The surface this binder covered on its target, a CheW-like domain-containing protein from Halomonas, was a patchwork of strands, loops and short helices, where exposed leucines and prolines lay alongside a histidine, a tryptophan and an arginine. The binder was a 63-residue miniprotein that laid two helices across it. All structures and changes in binding described here were computed, not measured.

The target sequence: MATVALVAFEVGSTPYALDARFVHTMAHTPNVSRQIRANALLMAPAVGRLPSHWLTLKDAHGAWQLGVAGNVHLTTLAATQLHPLPPLLKARTHPALCGIGWREDQTPCLLLDGAKLAYPEALTWLSSSDLTAEP

The starting binder: MVDKEVDKEIKKYVYRVAKTMVDLKGGYPSEKDKEKEKKRMMRMSYKLLVPAVENPQNFLKNN

In silico complex, binder last:
Amino acid sequence: MATVALVAFEVGSTPYALDARFVHTMAHTPNVSRQIRANALLMAPAVGRLPSHWLTLKDAHGAWQLGVAGNVHLTTLAATQLHPLPPLLKARTHPALCGIGWREDQTPCLLLDGAKLAYPEALTWLSSSDLTAEP
Amino acid sequence: MVDKEVDKEIKKYVYRVAKTMVDLKGGYPSEKDKEKEKKRMMRMSYKLLVPAVENPQNFLKNN
Repeated sequence: MATVALVAFEVGSTPYALDARFVHTMAHTPNVSRQIRANALLMAPAVGRLPSHWLTLKDAHGAWQLGVAGNVHLTTLAATQLHPLPPLLKARTHPALCGIGWREDQTPCLLLDGAKLAYPEALTWLSSSDLTAEP
Repeated sequence: MVDKEVDKEIKKYVYRVAKTMVDLKGGYPSEKDKEKEKKRMMRMSYKLLVPAVENPQNFLKNN
């Protein structure tokens, strides 16, 4: 049976999951300037809990870190529990949103494509991120 | 705040997801119990997906 390992977390009260293969490290504190809270990346307003973990991801410009909160944990789902978005919906959402995963506790979560998550280089000038701090 | 076309596509998608999951799981005591679970799954998926479609970070998809 094909299974997928995921890092599960919350943005506000919304459950998300990200393929664990895209998460290079997970730590309690950030250590790079290219960092952003998941609330700021995936929600507006960026209201939410303080991050409990910082996930290290990569994009075309190198390593960056995503601050996540809630019950941050590793989990496993069968491939049959993952449901891709149809093209119309995919075109109308965040590029990294790829579907719904149906969890064993009979609740859904939003699935993220780690290849499509990227540090918002241009948008961070308009937010409270560290755009002025060069690496 | 999604438009009618997007809302219709959301409803189609969540129906397909719920139907697939209840069909995979099986073992329901009755068709009424199966239908009740399918409707619950549709409602949960709909409430989860609508705000994500309205995520203002959609600006990130343009680069």

Each design carried mutations in the binder and was compared with the reference, the best design up to that point, initially the starting binder.

The first design changed tyrosine 13 to phenylalanine and asparagine 58 to glutamine. Tyr13, on the first helix, hydrogen-bonded to the target backbone at His83 and Ile100 and lay against both residues, Pro84, Leu85, Pro86 and Leu89. Asn58, on the second helix, only grazed the target's Arg92. Honestly, the prediction looked like a wash. Phe13 kept the packing without the hydrogen bonds, Gln58 made no lasting contact, and the binder's Ser45 gained a hydrogen bond to the target's Trp102. The ring seemed to matter more than its hydroxyl.

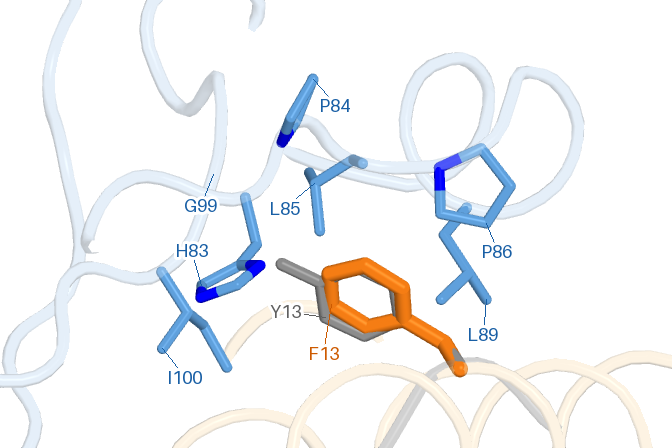
Tyrosine 13 to phenylalanine beside the target's His83 to Pro86, Leu89 and Ile100, with the old side chain gray, the new one orange and target residues blue. These views use one predicted model apiece and draw its polar contacts as dashes; the text counts only contacts that most of the models share.

Next came glutamate 37 to leucine and leucine 49 to phenylalanine, both on the second helix. Glu37 had brushed the target's Gln106, and Leu49 had rested on its Leu85. The predicted verdict was an impaired binder, and the pair was dropped. Leu37 still hardly reached Gln106, while Phe49 spread onto Leu89, Thr93 and Leu97, and the binder's Phe59 met the target's Ala40. The added contacts did not explain the loss. The ring may have crowded the interface, or leucine may have suited position 37 poorly.

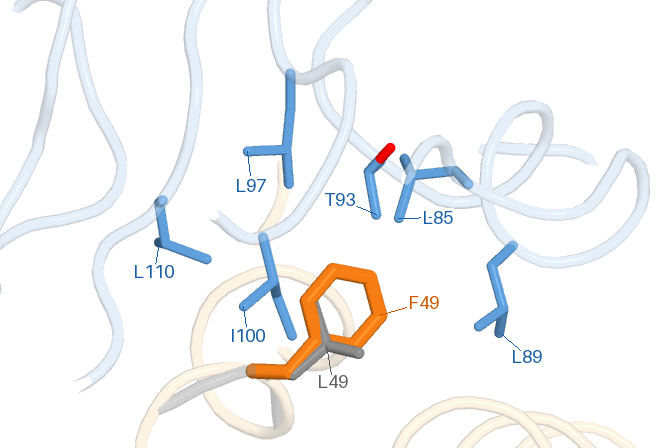
Leucine 49 to phenylalanine among the target's Leu85, Leu89, Thr93 and Leu97.

Methionine 44 to tyrosine was paired with proline 56 to leucine. Met44 had lain across the target's Trp102, Thr107 and Pro108, whereas Pro56 had no stable partner. Modelling suggested unchanged binding. Tyr44 let go of Thr107, Leu56 reached the target's Leu42, His94 and Leu97, and the binder's Asn55 met the target's Met43. Gains and losses may have cancelled, or neither mattered much.

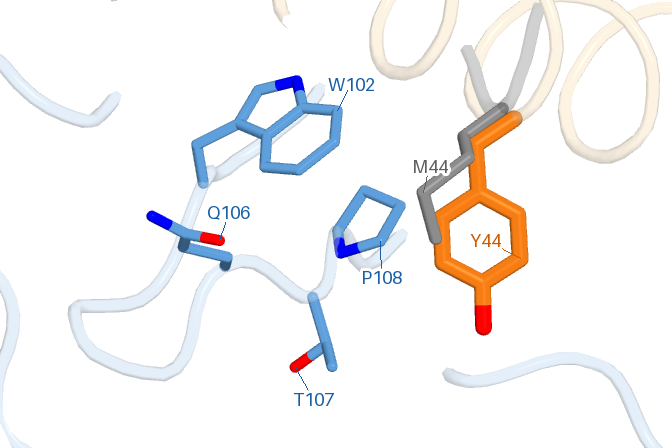
Methionine 44 to tyrosine near the target's Trp102, Thr107 and Pro108.

Aspartate 3 to glutamate lengthened a side chain in the binder's N-terminal loop that formed a salt bridge with the target's Arg92. The mutant was predicted to be no better and no worse. Glu3 made the same bridge, presumably because the loop and the arginine were flexible enough to absorb an extra methylene.

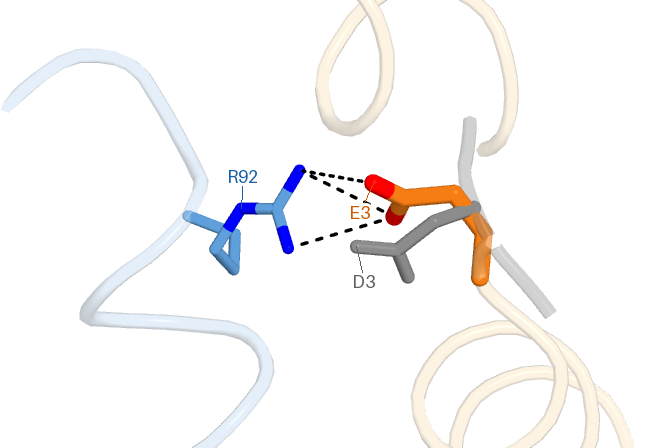
Aspartate 3 to glutamate beside the target's Arg92.

Another design combined methionine 21 to glutamine with asparagine 58 to aspartate. Met21, on the first helix, had leaned on the target's Gln81, His83 and Trp102, while Asn58 had only its glancing contact with Arg92. The computed verdict was an improved binder, and this became the reference. Gln21 stayed against His83 and Trp102 and added hydrogen bonds to His83 and the Thr80 backbone. Asp58 held no steady contact, but the binder's Leu24 settled on the target's Thr80, and its Pro56 on Arg92 and Thr93. An amide plausibly suited this partly polar patch better than methionine, though neither mutation was tested alone.

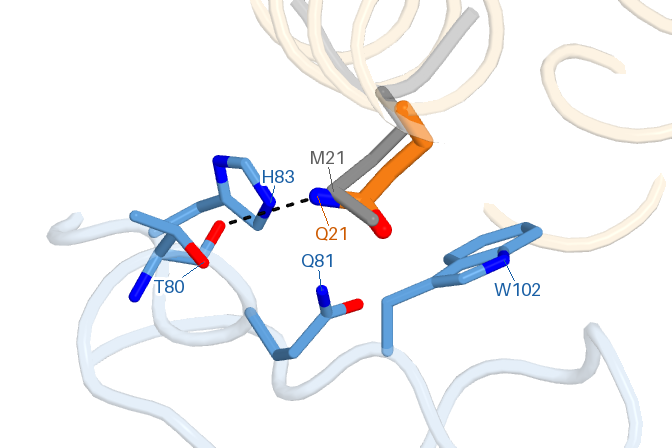
Methionine 21 to glutamine with the target's Thr80, Gln81, His83 and Trp102.

On that background, glutamate 9 to phenylalanine was made together with isoleucine 10 to aspartate. In the reference, Glu9 lay along the target's Pro86, Leu88 and Leu89, and Ile10 touched Leu89. The calculation suggested far poorer binding, and the design was discarded. The binder could not be placed with confidence, so there were no new contacts to read. A carboxylate forced against Leu89 would be costly to desolvate, which made Asp10 a natural suspect, but the bulk of Phe9 could also have been responsible.

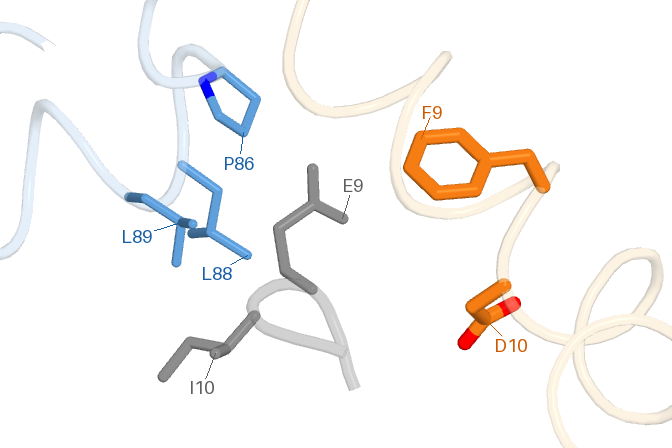
Glutamate 9 to phenylalanine and isoleucine 10 to aspartate, laid onto the reference pose near the target's Pro86, Leu88 and Leu89.

Tyrosine 13 to phenylalanine was then tried alone, removing the hydroxyl that bonded to the target backbone at His83 and Ile100. In the model this looked like an even trade. The ring kept all its packing partners. A buried hydroxyl has to give up water to make its hydrogen bonds, so their net value may have been small.

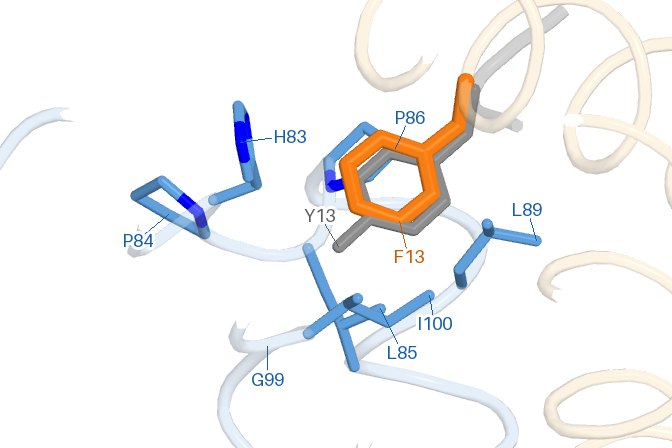
Tyrosine 13 to phenylalanine against the target's His83, Leu85, Pro86 and Ile100.

Methionine 44 to glutamine put a polar group where the reference touched the target's Thr107 and Pro108. The prediction was an equivalent binder. Gln44 retained only Pro108, and the binder's Pro56 slipped off the target's Arg92. As with tyrosine at position 44, the Thr107 contact appeared dispensable.

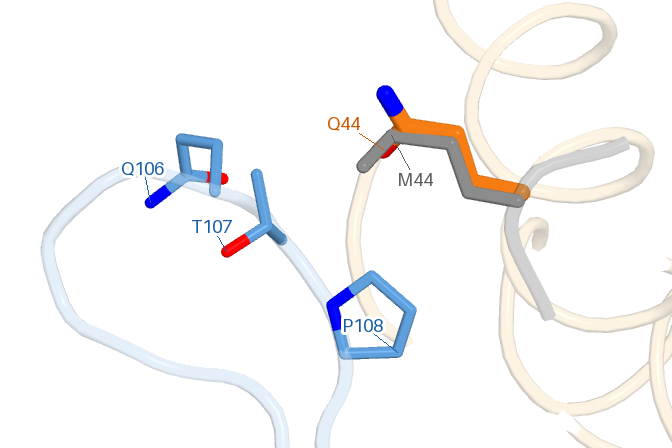
Methionine 44 to glutamine beside the target's Thr107 and Pro108.

Proline 56 to tyrosine altered a second-helix residue that now sat on the target's Arg92 and Thr93. Modelling pointed to better binding, and the design became the new reference, keeping Gln21 and Asp58. Tyr56 held those contacts and extended to the target's Met43 and His94. The binder's Asn55 and Phe59 also closed on Met43, while its Leu49 shifted from the target's Leu85 to Ile100. The longer side chain probably helped by bridging separate target loops. The earlier leucine had not reached Met43 itself, although it came with another mutation and on a different background.

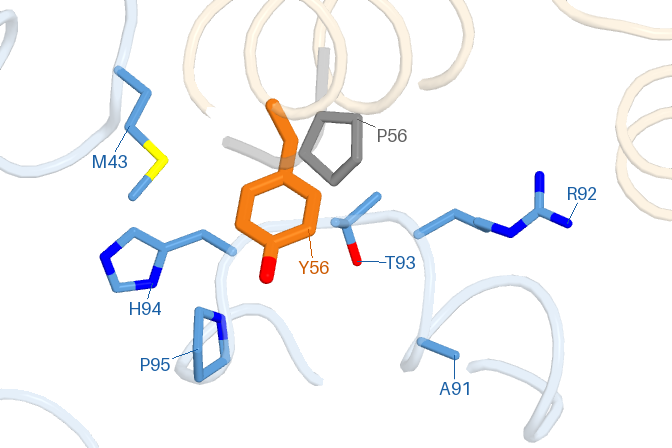
Proline 56 to tyrosine among the target's Met43, Arg92, Thr93 and His94.

Valine 17 to isoleucine enlarged a first-helix residue that touched the target's His83 and Trp102. Frankly, the mutant looked like a draw in the prediction. Ile17 added a contact with Ile100, so there seemed to be room for another methyl group but little reward for it.

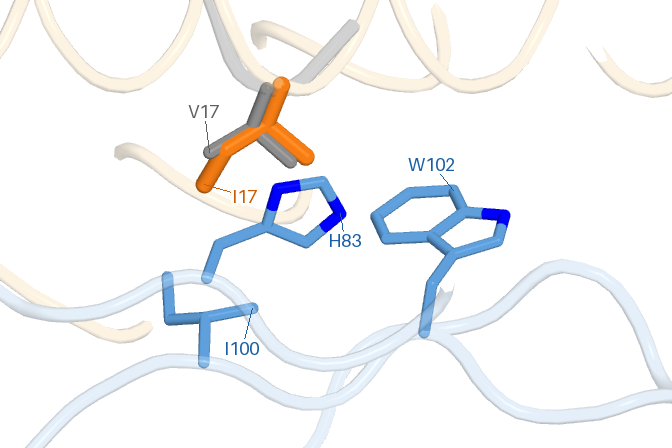
Valine 17 to isoleucine near the target's His83, Ile100 and Trp102.

Methionine 44 to leucine came with asparagine 55 to leucine. Met44 had been against the target's Thr107 and Pro108, and Asn55 against its Met43. The computed verdict was a comparable binder. Leu44 kept just Pro108, Leu55 spread along the target's Met43, Ala44 and Pro45, and the binder's Leu49 regained Leu85. The extra hydrophobic contact may have been too peripheral to count.

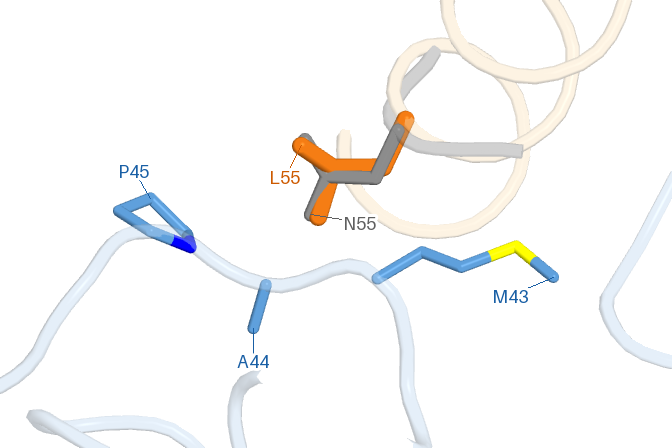
Asparagine 55 to leucine along the target's Met43, Ala44 and Pro45.

Tyrosine 13 to phenylalanine returned on the Tyr56 background, where Tyr13 still bonded to the target backbone at His83 and Ile100. The calculation indicated no real change in binding. Once more the hydrogen bonds went and the packing stayed, strengthening the inference that the ring did the work.

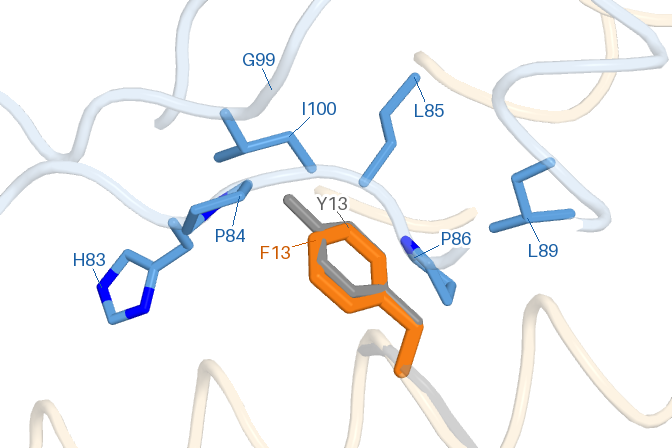
Tyrosine 13 to phenylalanine with the target's His83, Pro84, Leu89 and Ile100.

Glutamate 9 to asparagine shortened and neutralized the side chain lying on the target's Pro86, Leu88 and Leu89. The mutant looked level with the reference in the model. Asn9 lost Pro86 but kept both leucines. Elsewhere, the binder's Leu48 reached the target's Thr14, its Gln57 bonded to the Arg92 backbone, and its Leu49 moved from Ile100 back to Leu85. Losing the charge at position 9 was therefore unlikely to explain the earlier drop with Phe9 and Asp10.

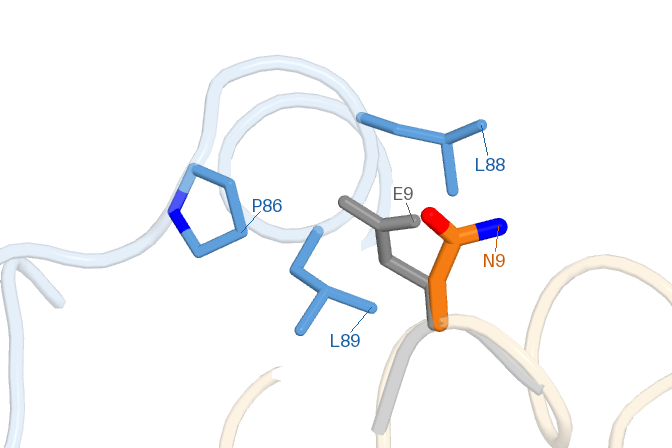
Glutamate 9 to asparagine beside the target's Pro86, Leu88 and Leu89.

Aspartate 3 to serine took away the acid that paired with the target's Arg92. The predicted result was an equivalent binder. Ser3 found no lasting partner, which implied that the salt bridge was worth little, as is common for ion pairs exposed to water.

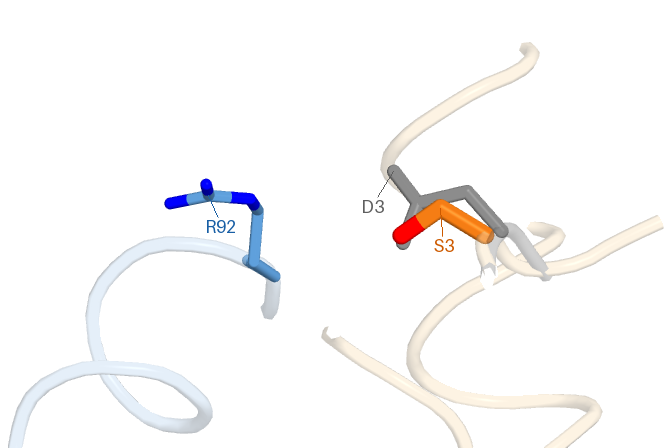
Aspartate 3 to serine near the target's Arg92.

Methionine 41 to glutamine changed a second-helix residue resting on the target's Trp102. Modelling suggested that binding stayed about the same. Gln41 rested on the same ring, so a side chain of similar length apparently sufficed, even with a polar tip.

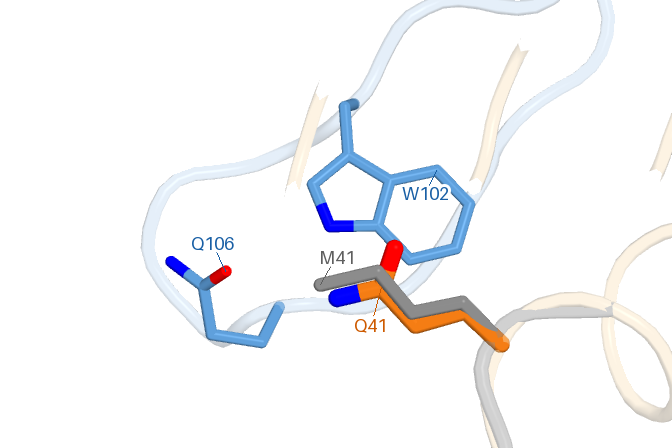
Methionine 41 to glutamine beside the target's Trp102 and Gln106.

Tyrosine 56 to lysine replaced the ring that contacted the target's Met43, Arg92, Thr93 and His94. Honestly, the predicted effect was a wash. Lys56 lay against Met43 and Thr93 and hydrogen-bonded to the backbone of Ala91 and Thr93, while the binder's Asn55 picked up the target's Ala44. Reach seemed more important here than aromaticity, with polar bonds perhaps making up for lost packing.

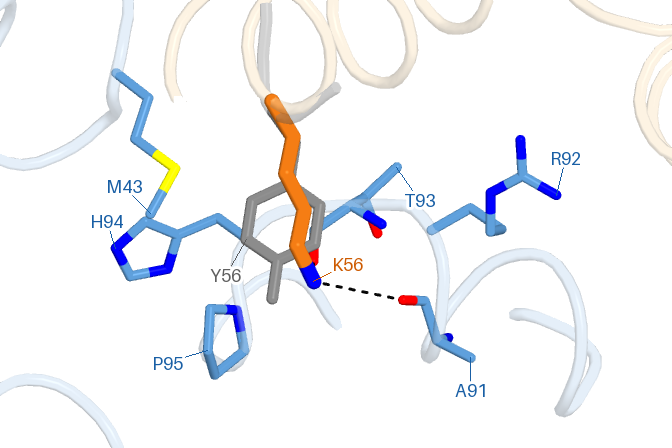
Tyrosine 56 to lysine among the target's Met43, Ala91, Arg92, Thr93 and His94.

Valine 6 to leucine was combined with glutamine 21 to glutamate. Val6, on the first helix, touched the target's Arg92. Gln21 sat against His83 and Trp102 and, in this reference, hydrogen-bonded to Gln81, His83 and the Thr80 backbone. The computed verdict was an equivalent binder. Leu6 stayed on Arg92, and Glu21 kept its packing but bonded only to His83. The binder's Gln57 gained hydrogen bonds to Arg92, while its Glu5, Glu9 and Val17 lost the target's Leu88, Pro86 and Trp102, respectively. The bond to His83 may have been the useful one, though the new Gln57 bonds could have masked a loss.

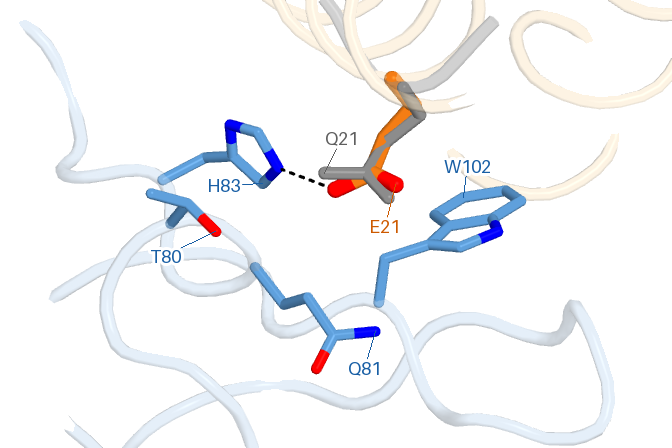
Glutamine 21 to glutamate with the target's Thr80, Gln81, His83 and Trp102.

The best design overall carried methionine 21 to glutamine, asparagine 58 to aspartate and proline 56 to tyrosine. It was predicted to bind far better than the starting binder, with a confidently modelled interface.

Its sequence: MVDKEVDKEIKKYVYRVAKTQVDLKGGYPSEKDKEKEKKRMMRMSYKLLVPAVENYQDFLKNN

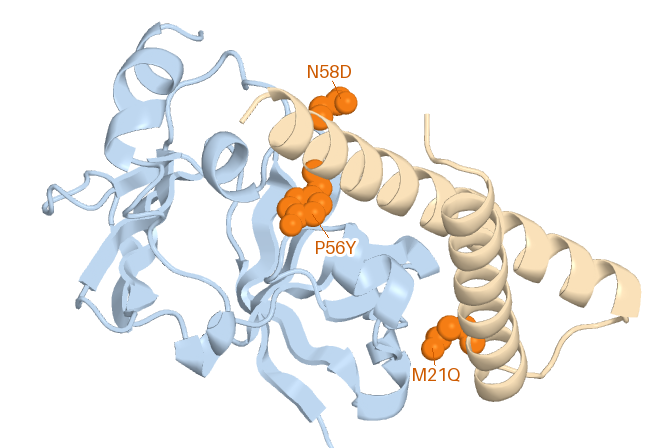
The final complex, with the target pale blue, the binder pale orange and the side chains that differ from the start as orange spheres.

Taken together, the predictions favored an aromatic ring at binder position 13, either tyrosine or phenylalanine, against the target's His83 to Pro86, Leu89 and Ile100. Around it they were content with a small aliphatic residue at 17, isoleucine at 10 and leucine at 49. The binder's Leu48, on the target's Pro15 and Pro108 to Leu110, and its Arg40, bonded to the Gln106 backbone, also formed part of the interface but were never varied. At position 21 they favored glutamine or glutamate, able to bond to the target's His83 while lying on Trp102, with the caveat that this gain came together with Asp58. The clearest single preference was at 56, for a long side chain such as tyrosine or lysine spanning the target's Met43 and Thr93.

Binder positions 3, 41 and 44 tolerated the substitutions tried, and extra contacts alone were no guarantee of better predicted binding. The combinations to avoid were phenylalanine at 49 with leucine at 37 and, above all, phenylalanine at 9 with aspartate at 10, which set both bulk and a new charge beside the target's Leu88 and Leu89.